The target is a WG repeat-containing protein from Flavobacteriia: MKKYLLLLLLSVSLNGMAQEKNHYKKVFNYGEYKTDWALVQNITGTYGFINKEGKEVVPAIYLKIYPFETHKNKKYALIKNVAGAYGFIDENGQEAVKAIYWKKEEATQQLTMLTKK

The starting antibody Fv, numbered sequentially along each chain, is: VH: EVQLVQSGAEVKKPGESLKISCKGSGYTLDDQIIGWVRQMPGKGLEWMGIIDLDDSFSRYSPSFQGQVTISADKSITTAYLQWSSLKASDTAMYYCARRGVKEPNPFAYWGQGTLVTVSS VL: DIVMTQTPLSSPVTLGQPASISCRSSQSLVDGGGQTYLSWLQQRPGQPPRLLIYKVSNRASGVPDRFSGSGAGTDFTLKISRVEAEDVGVYYCMQTTQLPETFGGGTKVEIK

Modelled complex:
């Protein structure tokens, strides 16, 4: 308990203290959304993801990030940006559907077109 | 057509509570985000926060976090801005605003404003 | 927070002459989707703000074509090609790329 818990806490602290000047309001548990990613919330309440090395793999700029869902054997997460536009991020943290659609259904239609056989 | 109608002007004393409203009307009010903006007398615009009427998801400017409560009643398409204990420094014009219907262009529609005067 | 800096603070203009207002952001306003959420608002005396320009250069519905927006990244400009009497008021730039959403300090346009 004592030494390994201290090393684990120090390791998480050191890994989370990359040279970034951002301080998160909250860092959620790793693996709840995607293996090796932790959801983060910045001080103004927008969301992103960090990896186990503490690097932002998804910038903390999204108003809302929904759970990953399977679409044709690939996983995507619905996102909503500050302007209120919807898009989807892929498992690499990239906007597979750009956040430019004002309705969820429009963004989903674009995702369906991308995953069409 | 989209309209935002705010509740009327208020004259209050320090320590009193207040809740002002912003009622939207129009054809397509699903999935709307209402923002609140303060304008102190003779000053510029200050973003206070937002609420999504669909799920009452709200976010605040750090300057206003803990100072006000933003809430909503989706059934009547209304957002609220609330103080539990007003201060003289809360004297200002308060606007609500929302994004556009056809594309997400922020603050396309503005309420007429609610003047709040807090004096001893 | 993204700081929005407007210049000039006051722009007295002869009726019919052009006006130009600058807005600079402390960091890029381009989001992950490649969109730039920079808007311009007009506030006439005694009135609520109204949207003039969104996403840098798009005129909102009912805005005369004498208003134009331009810029990229961190530097943006609002131009009024020929100032009319009803253009008197305060103009604000605004970013909505990230929270908190932030306004410039305002530029007062007035007829001299």
């Amino acid at each position: 308990m004592k030494k390994y818990l201290l090393l684990l806490l120090l390791s998480v602290s050191l890994n989370g203290m990359a040279q970034e000047k951002n301080h998160y309001k909250k860092v959620f548990n790793y693996g709840e959304y995607k293996t090796d990613w932790a959801l983060v919330q910045n001080i103004t309440g927008t969301y992103g993801f960090i990896n186990k090395e503490g690097k932002e793999v998804v910038p903390a700029i999204y108003l809302k990030i929904y759970p990953f869902e399977t679409h044709k054997n690939k996983k995507y997460a619905l996102i909503k940006n500050v302007a209120g536009a919807y898009g989807f991020i892929d498992e690499n943290g990239q906007e597979a559907v750009k956040a430019i659609y004002w309705k969820k259904e429009e963004a989903t239609q674009q995702l369906t077109m991308l995953t069409k056989k | 057509e989209v309209q935002l109608v705010q509740s009327g002007a208020e004259v209050k004393k320090p320590g009193e509570s207040l809740k002002i409203s912003c009622k939207g009307s129009g054809y397509t009010l699903d999935d709307q985000i209402i923002g609140w903006v303060r304008q102190m007398p003779g000053k510029g615009l200050e973003w206070m926060g937002i609420i999504d009427l669909d799920d009452s998801f709200s976010r605040y400017s750090p300057s206003f976090q803990g100072q006000v409560t933003i809430s909503a009643d989706k059934s009547i398409t209304t957002a609220y801005l609330q103080w539990s204990s007003l201060k003289a420094s809360d004297t200002a014009m308060y606007y609500c605003a929302r994004r556009g219907v056809k594309e997400p262009n922020p603050f396309a529609y503005w309420g007429q404003g609610t003047l709040v005067t807090v004096s001893s | 927070d993204i700081v929005m800096t407007q210049t000039p603070l006051s722009s007295p203009v002869t009726l019919g002459q052009p006006a130009s207002i600058s807005c600079r952001s402390s960091q890029s306003l381009v989001d992950g989707g490649g969109q730039t959420y920079l808007s311009w608002l007009q506030q006439r005396p005694g009135q609520p703000p109204r949207l003039l320009i969104y996403k840098v250069s798009n005129r909102a519905s009912g805005v005369p074509d004498r208003f134009s927006g331009s810029g990229a990244g961190t530097d943006f400009t609002l131009k009024i090609s020929r100032v009319e009497a009803e253009d008197v008021g305060v103009y604000y730039c605004m970013q909505t790329t990230q929270l908190p959403e932030t306004f410039g300090g305002g530029t007062k346009v007035e007829i001299k």

All structures and binding outcomes here come from prediction, and none has been measured.

The first mutant, heavy R99F, replaces a CDR-H3 arginine that rests against target W102. The modelled interaction is about as strong as before, and the starting design remains the template. The phenylalanine lies against target A83 and G84 while light E101 leaves target V82, so gains and losses may cancel.

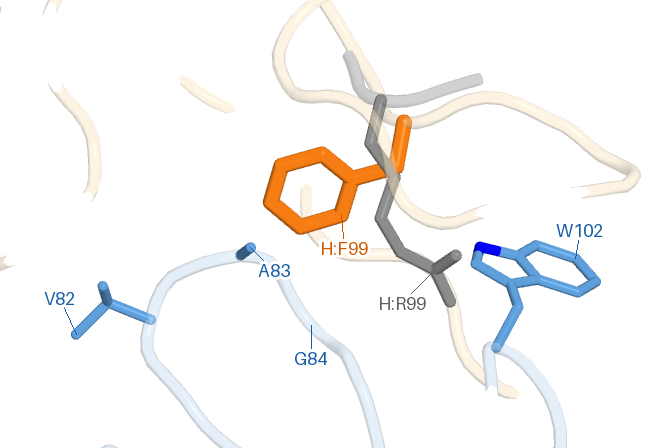
Heavy R99F near target A83, G84 and W102, with the old side chain gray, the new one orange and target residues blue. Only one of the repeated predictions is pictured each time, with dashes for its possible hydrogen bonds; the description keeps to bonds found in a majority of the models.

Heavy D52Y changes a CDR-H2 aspartate that forms a salt bridge with target K80. The mutation is predicted to destabilize the complex. No reliable pose emerges, plausibly because a bulky, neutral ring cannot replace the charge pair.

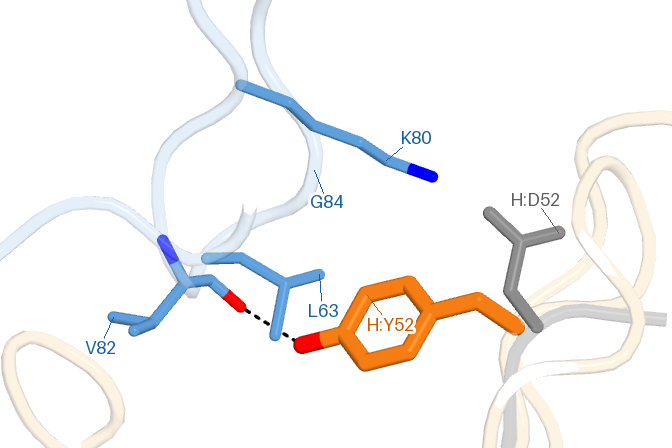
Heavy D52Y with target L63, K80, V82 and G84.

Heavy I33F + light Y37R + light L99R alters three loops. In CDR-H1, I33 touches target L63; in CDR-L1, Y37 hydrogen-bonds to target N81 and contacts A83; and in CDR-L3, L99 meets target T46 and V82 while its backbone bonds to T44. The modelled interaction weakens, and the binding mode becomes uncertain. Arginines may suit these partly nonpolar sites poorly, but no single mutation can be blamed.

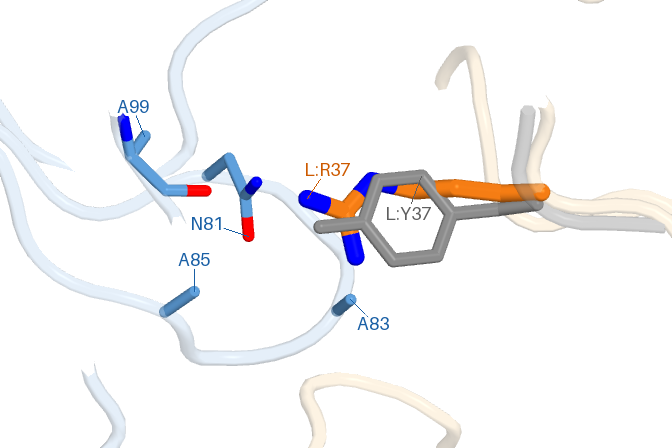
Light Y37R, overlaid on the template's pose, with target N81, A83, A85 and A99.

Light P100Q removes a CDR-L3 proline that sits against target T44. The predicted complex is less stable. The glutamine cannot be placed with confidence, and one possibility is that the loop depends on proline's rigidity.

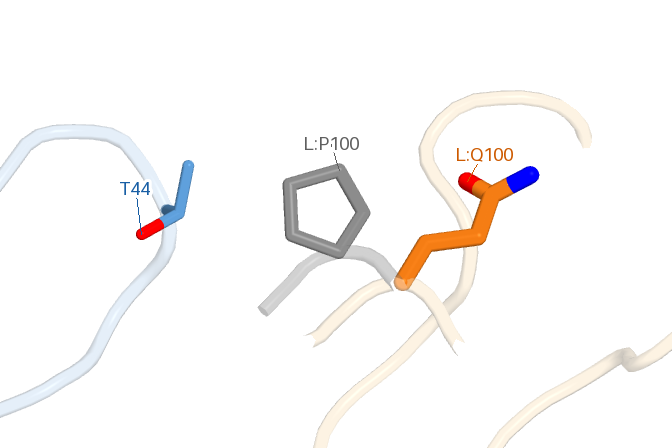
Light P100Q beside target T44.

Heavy R59H exchanges a CDR-H2 arginine that contacts target G45 and L63 and hydrogen-bonds to the G45 backbone. Predicted stability hardly moves, and the template is kept. Histidine preserves that bond and the L63 contact, which may explain the tolerance. Elsewhere, heavy R99 gains a hydrogen bond to the target A83 backbone, while light G33 and Y37 lose theirs to target E95 and N81.

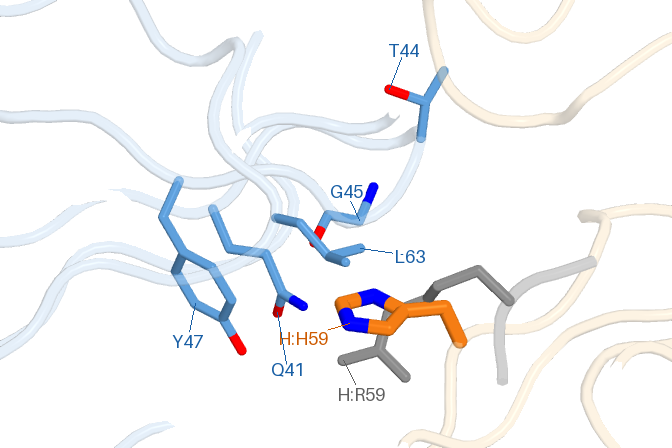
Heavy R59H with target G45, Y47 and L63.

Heavy R59K + heavy P104L + light L99P changes the same arginine, a CDR-H3 proline lying on target W102, and the leucine beside target T44, T46 and V82. Together they weaken the modelled interaction, leaving no dependable pose. Proline lacks a backbone NH and could disturb the bond to T44, although the other mutations may matter as much.

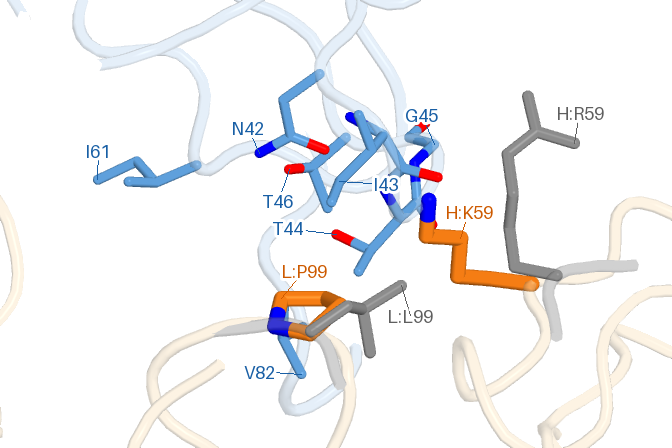
Heavy R59K and light L99P, overlaid on the template's pose, with target T44, G45, T46 and V82.

In heavy D52T + heavy R59S + light L99Y, the replaced residues are partners of target K80, G45 and V82, respectively. This combination is predicted to destabilize the complex. Its contacts are unresolved, but losing the aspartate's charge is a possible cause shared with heavy D52Y.

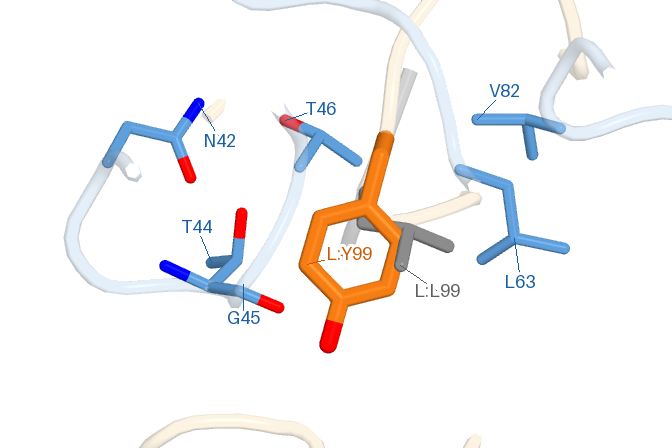
Light L99Y, overlaid on the template's pose, with target T44, T46, L63 and V82.

Heavy I50K puts lysine in place of a CDR-H2 isoleucine that only grazes target L63. The modelled interaction is essentially unchanged, so the mutation is not carried forward. Lysine lies along L63 and hydrogen-bonds to the target V82 backbone, while heavy P62 loses contact with target T44. The cost of partly burying a charge may offset the new bond.

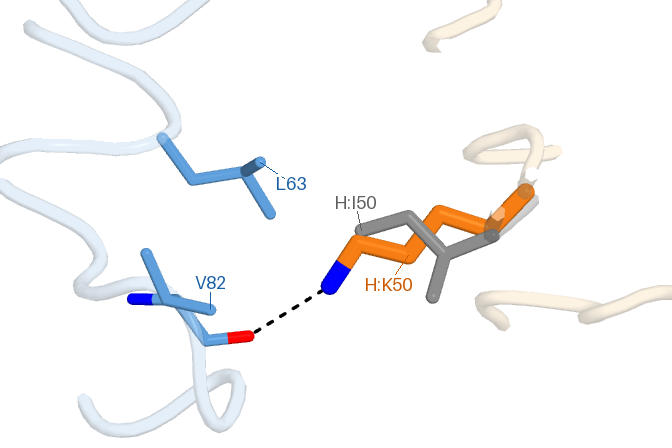
Heavy I50K with target L63 and V82.

Light G33N adds a side chain to a CDR-L1 glycine whose backbone hydrogen-bonds to target E95. The modelled interaction gets much stronger, and this mutant becomes the template. Asparagine also bonds to E95 and reaches target K98 and I100, probably filling space along this loop that glycine leaves empty. Heavy R99 gains a hydrogen bond to the target G84 backbone, and the heavy V101 backbone gains one to target W102. Light Y37 and L99 lose their bonds to target N81 and T44, and heavy P62 parts from T44.

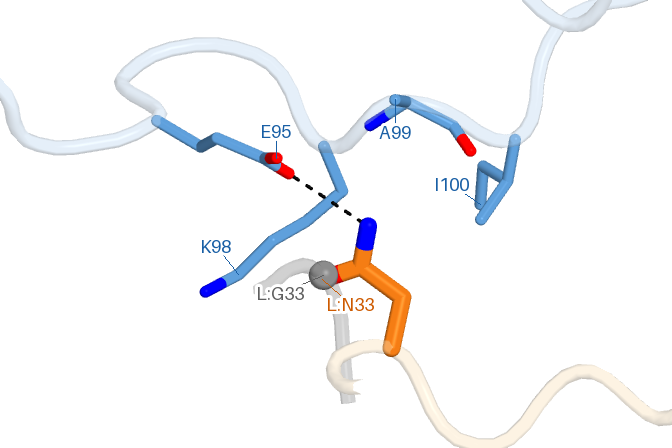
Light G33N with target E95, K98, A99 and I100.

Heavy G100Y enlarges a CDR-H3 glycine that brushes target W102. Relative to the new template, the predicted complex loses stability. Tyrosine finds no lasting partner, and heavy R99 and V101 lose contacts with W102, suggesting that the ring rearranges the loop. New contacts from heavy K102 to target W102 and from heavy D54 to target K104 apparently do not compensate.

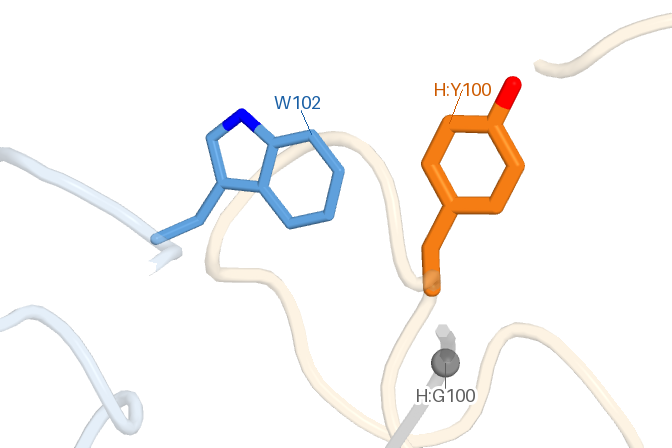
Heavy G100Y beside target W102.

Light E101Y replaces a CDR-L3 glutamate resting on target V82. It is predicted to stabilize the complex and joins light G33N in the template. Tyrosine keeps the contact and adds a hydrogen bond to the V82 backbone, while heavy I33 comes against target K80. A neutral ring with a polar tip likely suits this valine and its exposed backbone better than a carboxylate does.

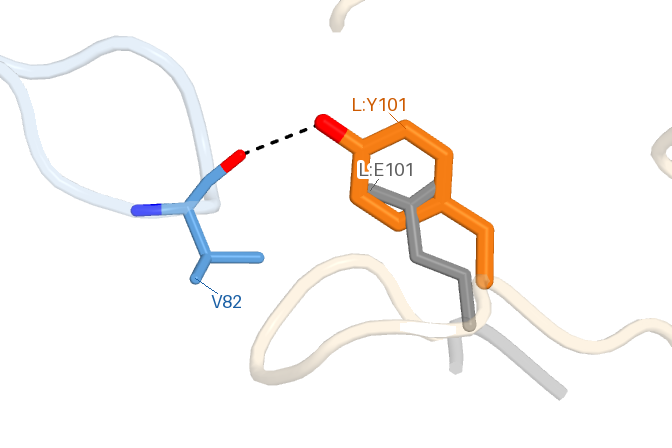
Light E101Y beside target V82.

Light Y101F removes only the hydroxyl of that tyrosine, the group bonded to the target V82 backbone. The modelled interaction becomes far weaker, with no trustworthy pose. Because the ring is retained, the hydroxyl appears central to the tyrosine's advantage.

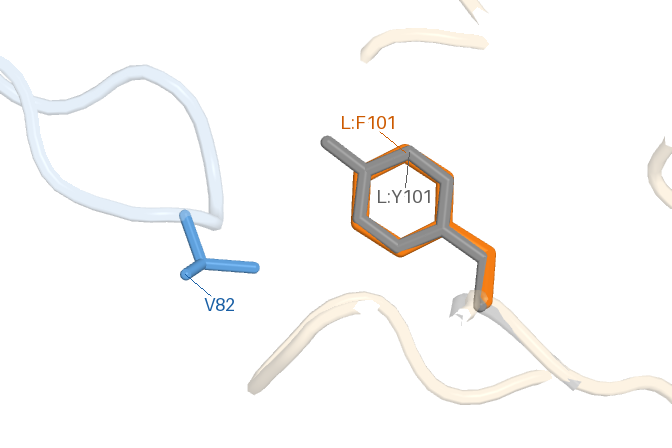
Light Y101F, overlaid on the template's pose, beside target V82.

Heavy F57E + heavy N105V + light T96A changes a CDR-H2 phenylalanine now only skimming target Y47, a CDR-H3 asparagine at the edge of target W102, and a CDR-L3 threonine bonded backbone to backbone with target A83. The modelled interaction strengthens, and all three enter the template. Glutamate hydrogen-bonds to target Q41 and Y47 and lies against the Y47 ring, whereas the valine and alanine make only marginal contact. Heavy P106 meets target A83, while heavy I33, D52 and E103 lose interactions with target K80, K64 and W102, respectively. The glutamate's bonds are a plausible source of the gain, but no mutant isolates them.

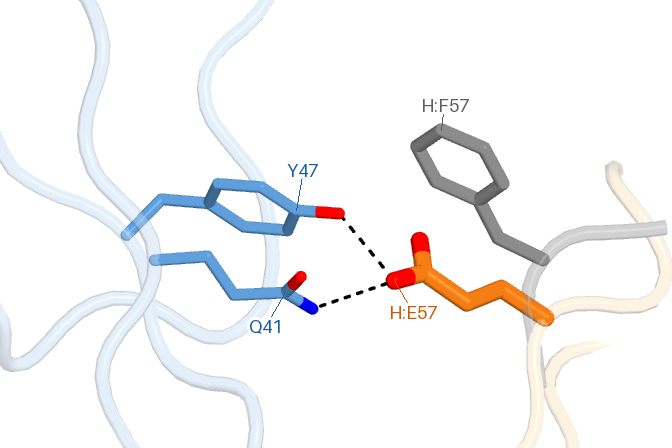
Heavy F57E with target Q41 and Y47.

Heavy I33L reshapes a CDR-H1 side chain now in faint contact with target L63 and K80. Predicted stability stays level, and the template stands. Leucine settles against L63, seemingly too modest a change to matter.

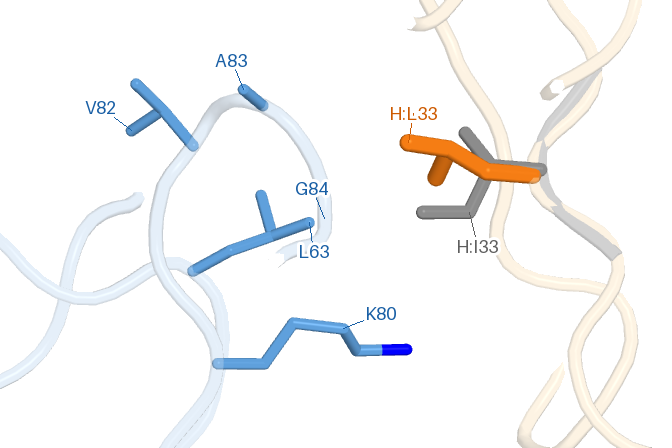
Heavy I33L with target L63, K80 and V82.

The best design overall carries heavy F57E + heavy N105V + light G33N + light T96A + light E101Y. Its interface is modelled with confidence, and its predicted interaction is far stronger than that of the start.

Its sequence is: VH: EVQLVQSGAEVKKPGESLKISCKGSGYTLDDQIIGWVRQMPGKGLEWMGIIDLDDSESRYSPSFQGQVTISADKSITTAYLQWSSLKASDTAMYYCARRGVKEPVPFAYWGQGTLVTVSS VL: DIVMTQTPLSSPVTLGQPASISCRSSQSLVDGNGQTYLSWLQQRPGQPPRLLIYKVSNRASGVPDRFSGSGAGTDFTLKISRVEAEDVGVYYCMQATQLPYTFGGGTKVEIK

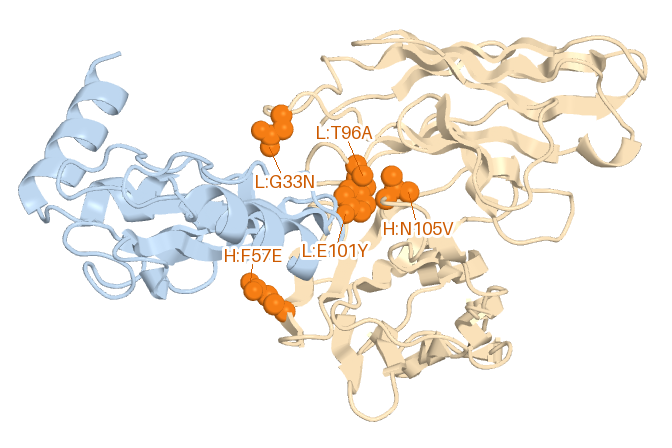
The final complex, with the target pale blue, the binder pale orange and side chains that differ from the start as orange spheres.

Against this target, the predictions favor side chains that combine close contact with a hydrogen bond. The clearest cases are asparagine at light 33, facing target E95, K98 and I100, and tyrosine at light 101, reaching the target V82 backbone. In CDR-H2 they favor aspartates at heavy 52 and 55 opposite target K80 and K64, arginine or histidine at heavy 59 for the target G45 backbone, and possibly glutamate at heavy 57 for target Q41 and Y47. Heavy D31 also pairs with target K80 in the final model, although neither it nor heavy D55 is varied.

Nonpolar contacts complete the modelled interface, with heavy R99 and P104 on target W102, light Y37 and heavy P106 on target A83, and light L99 on target V82. The predictions disfavor tyrosine at heavy 52 or heavy 100, glutamine in place of light P100, and especially loss of the light Y101 hydroxyl. Replacing light L99 also looks risky, though that evidence comes only from combined mutations.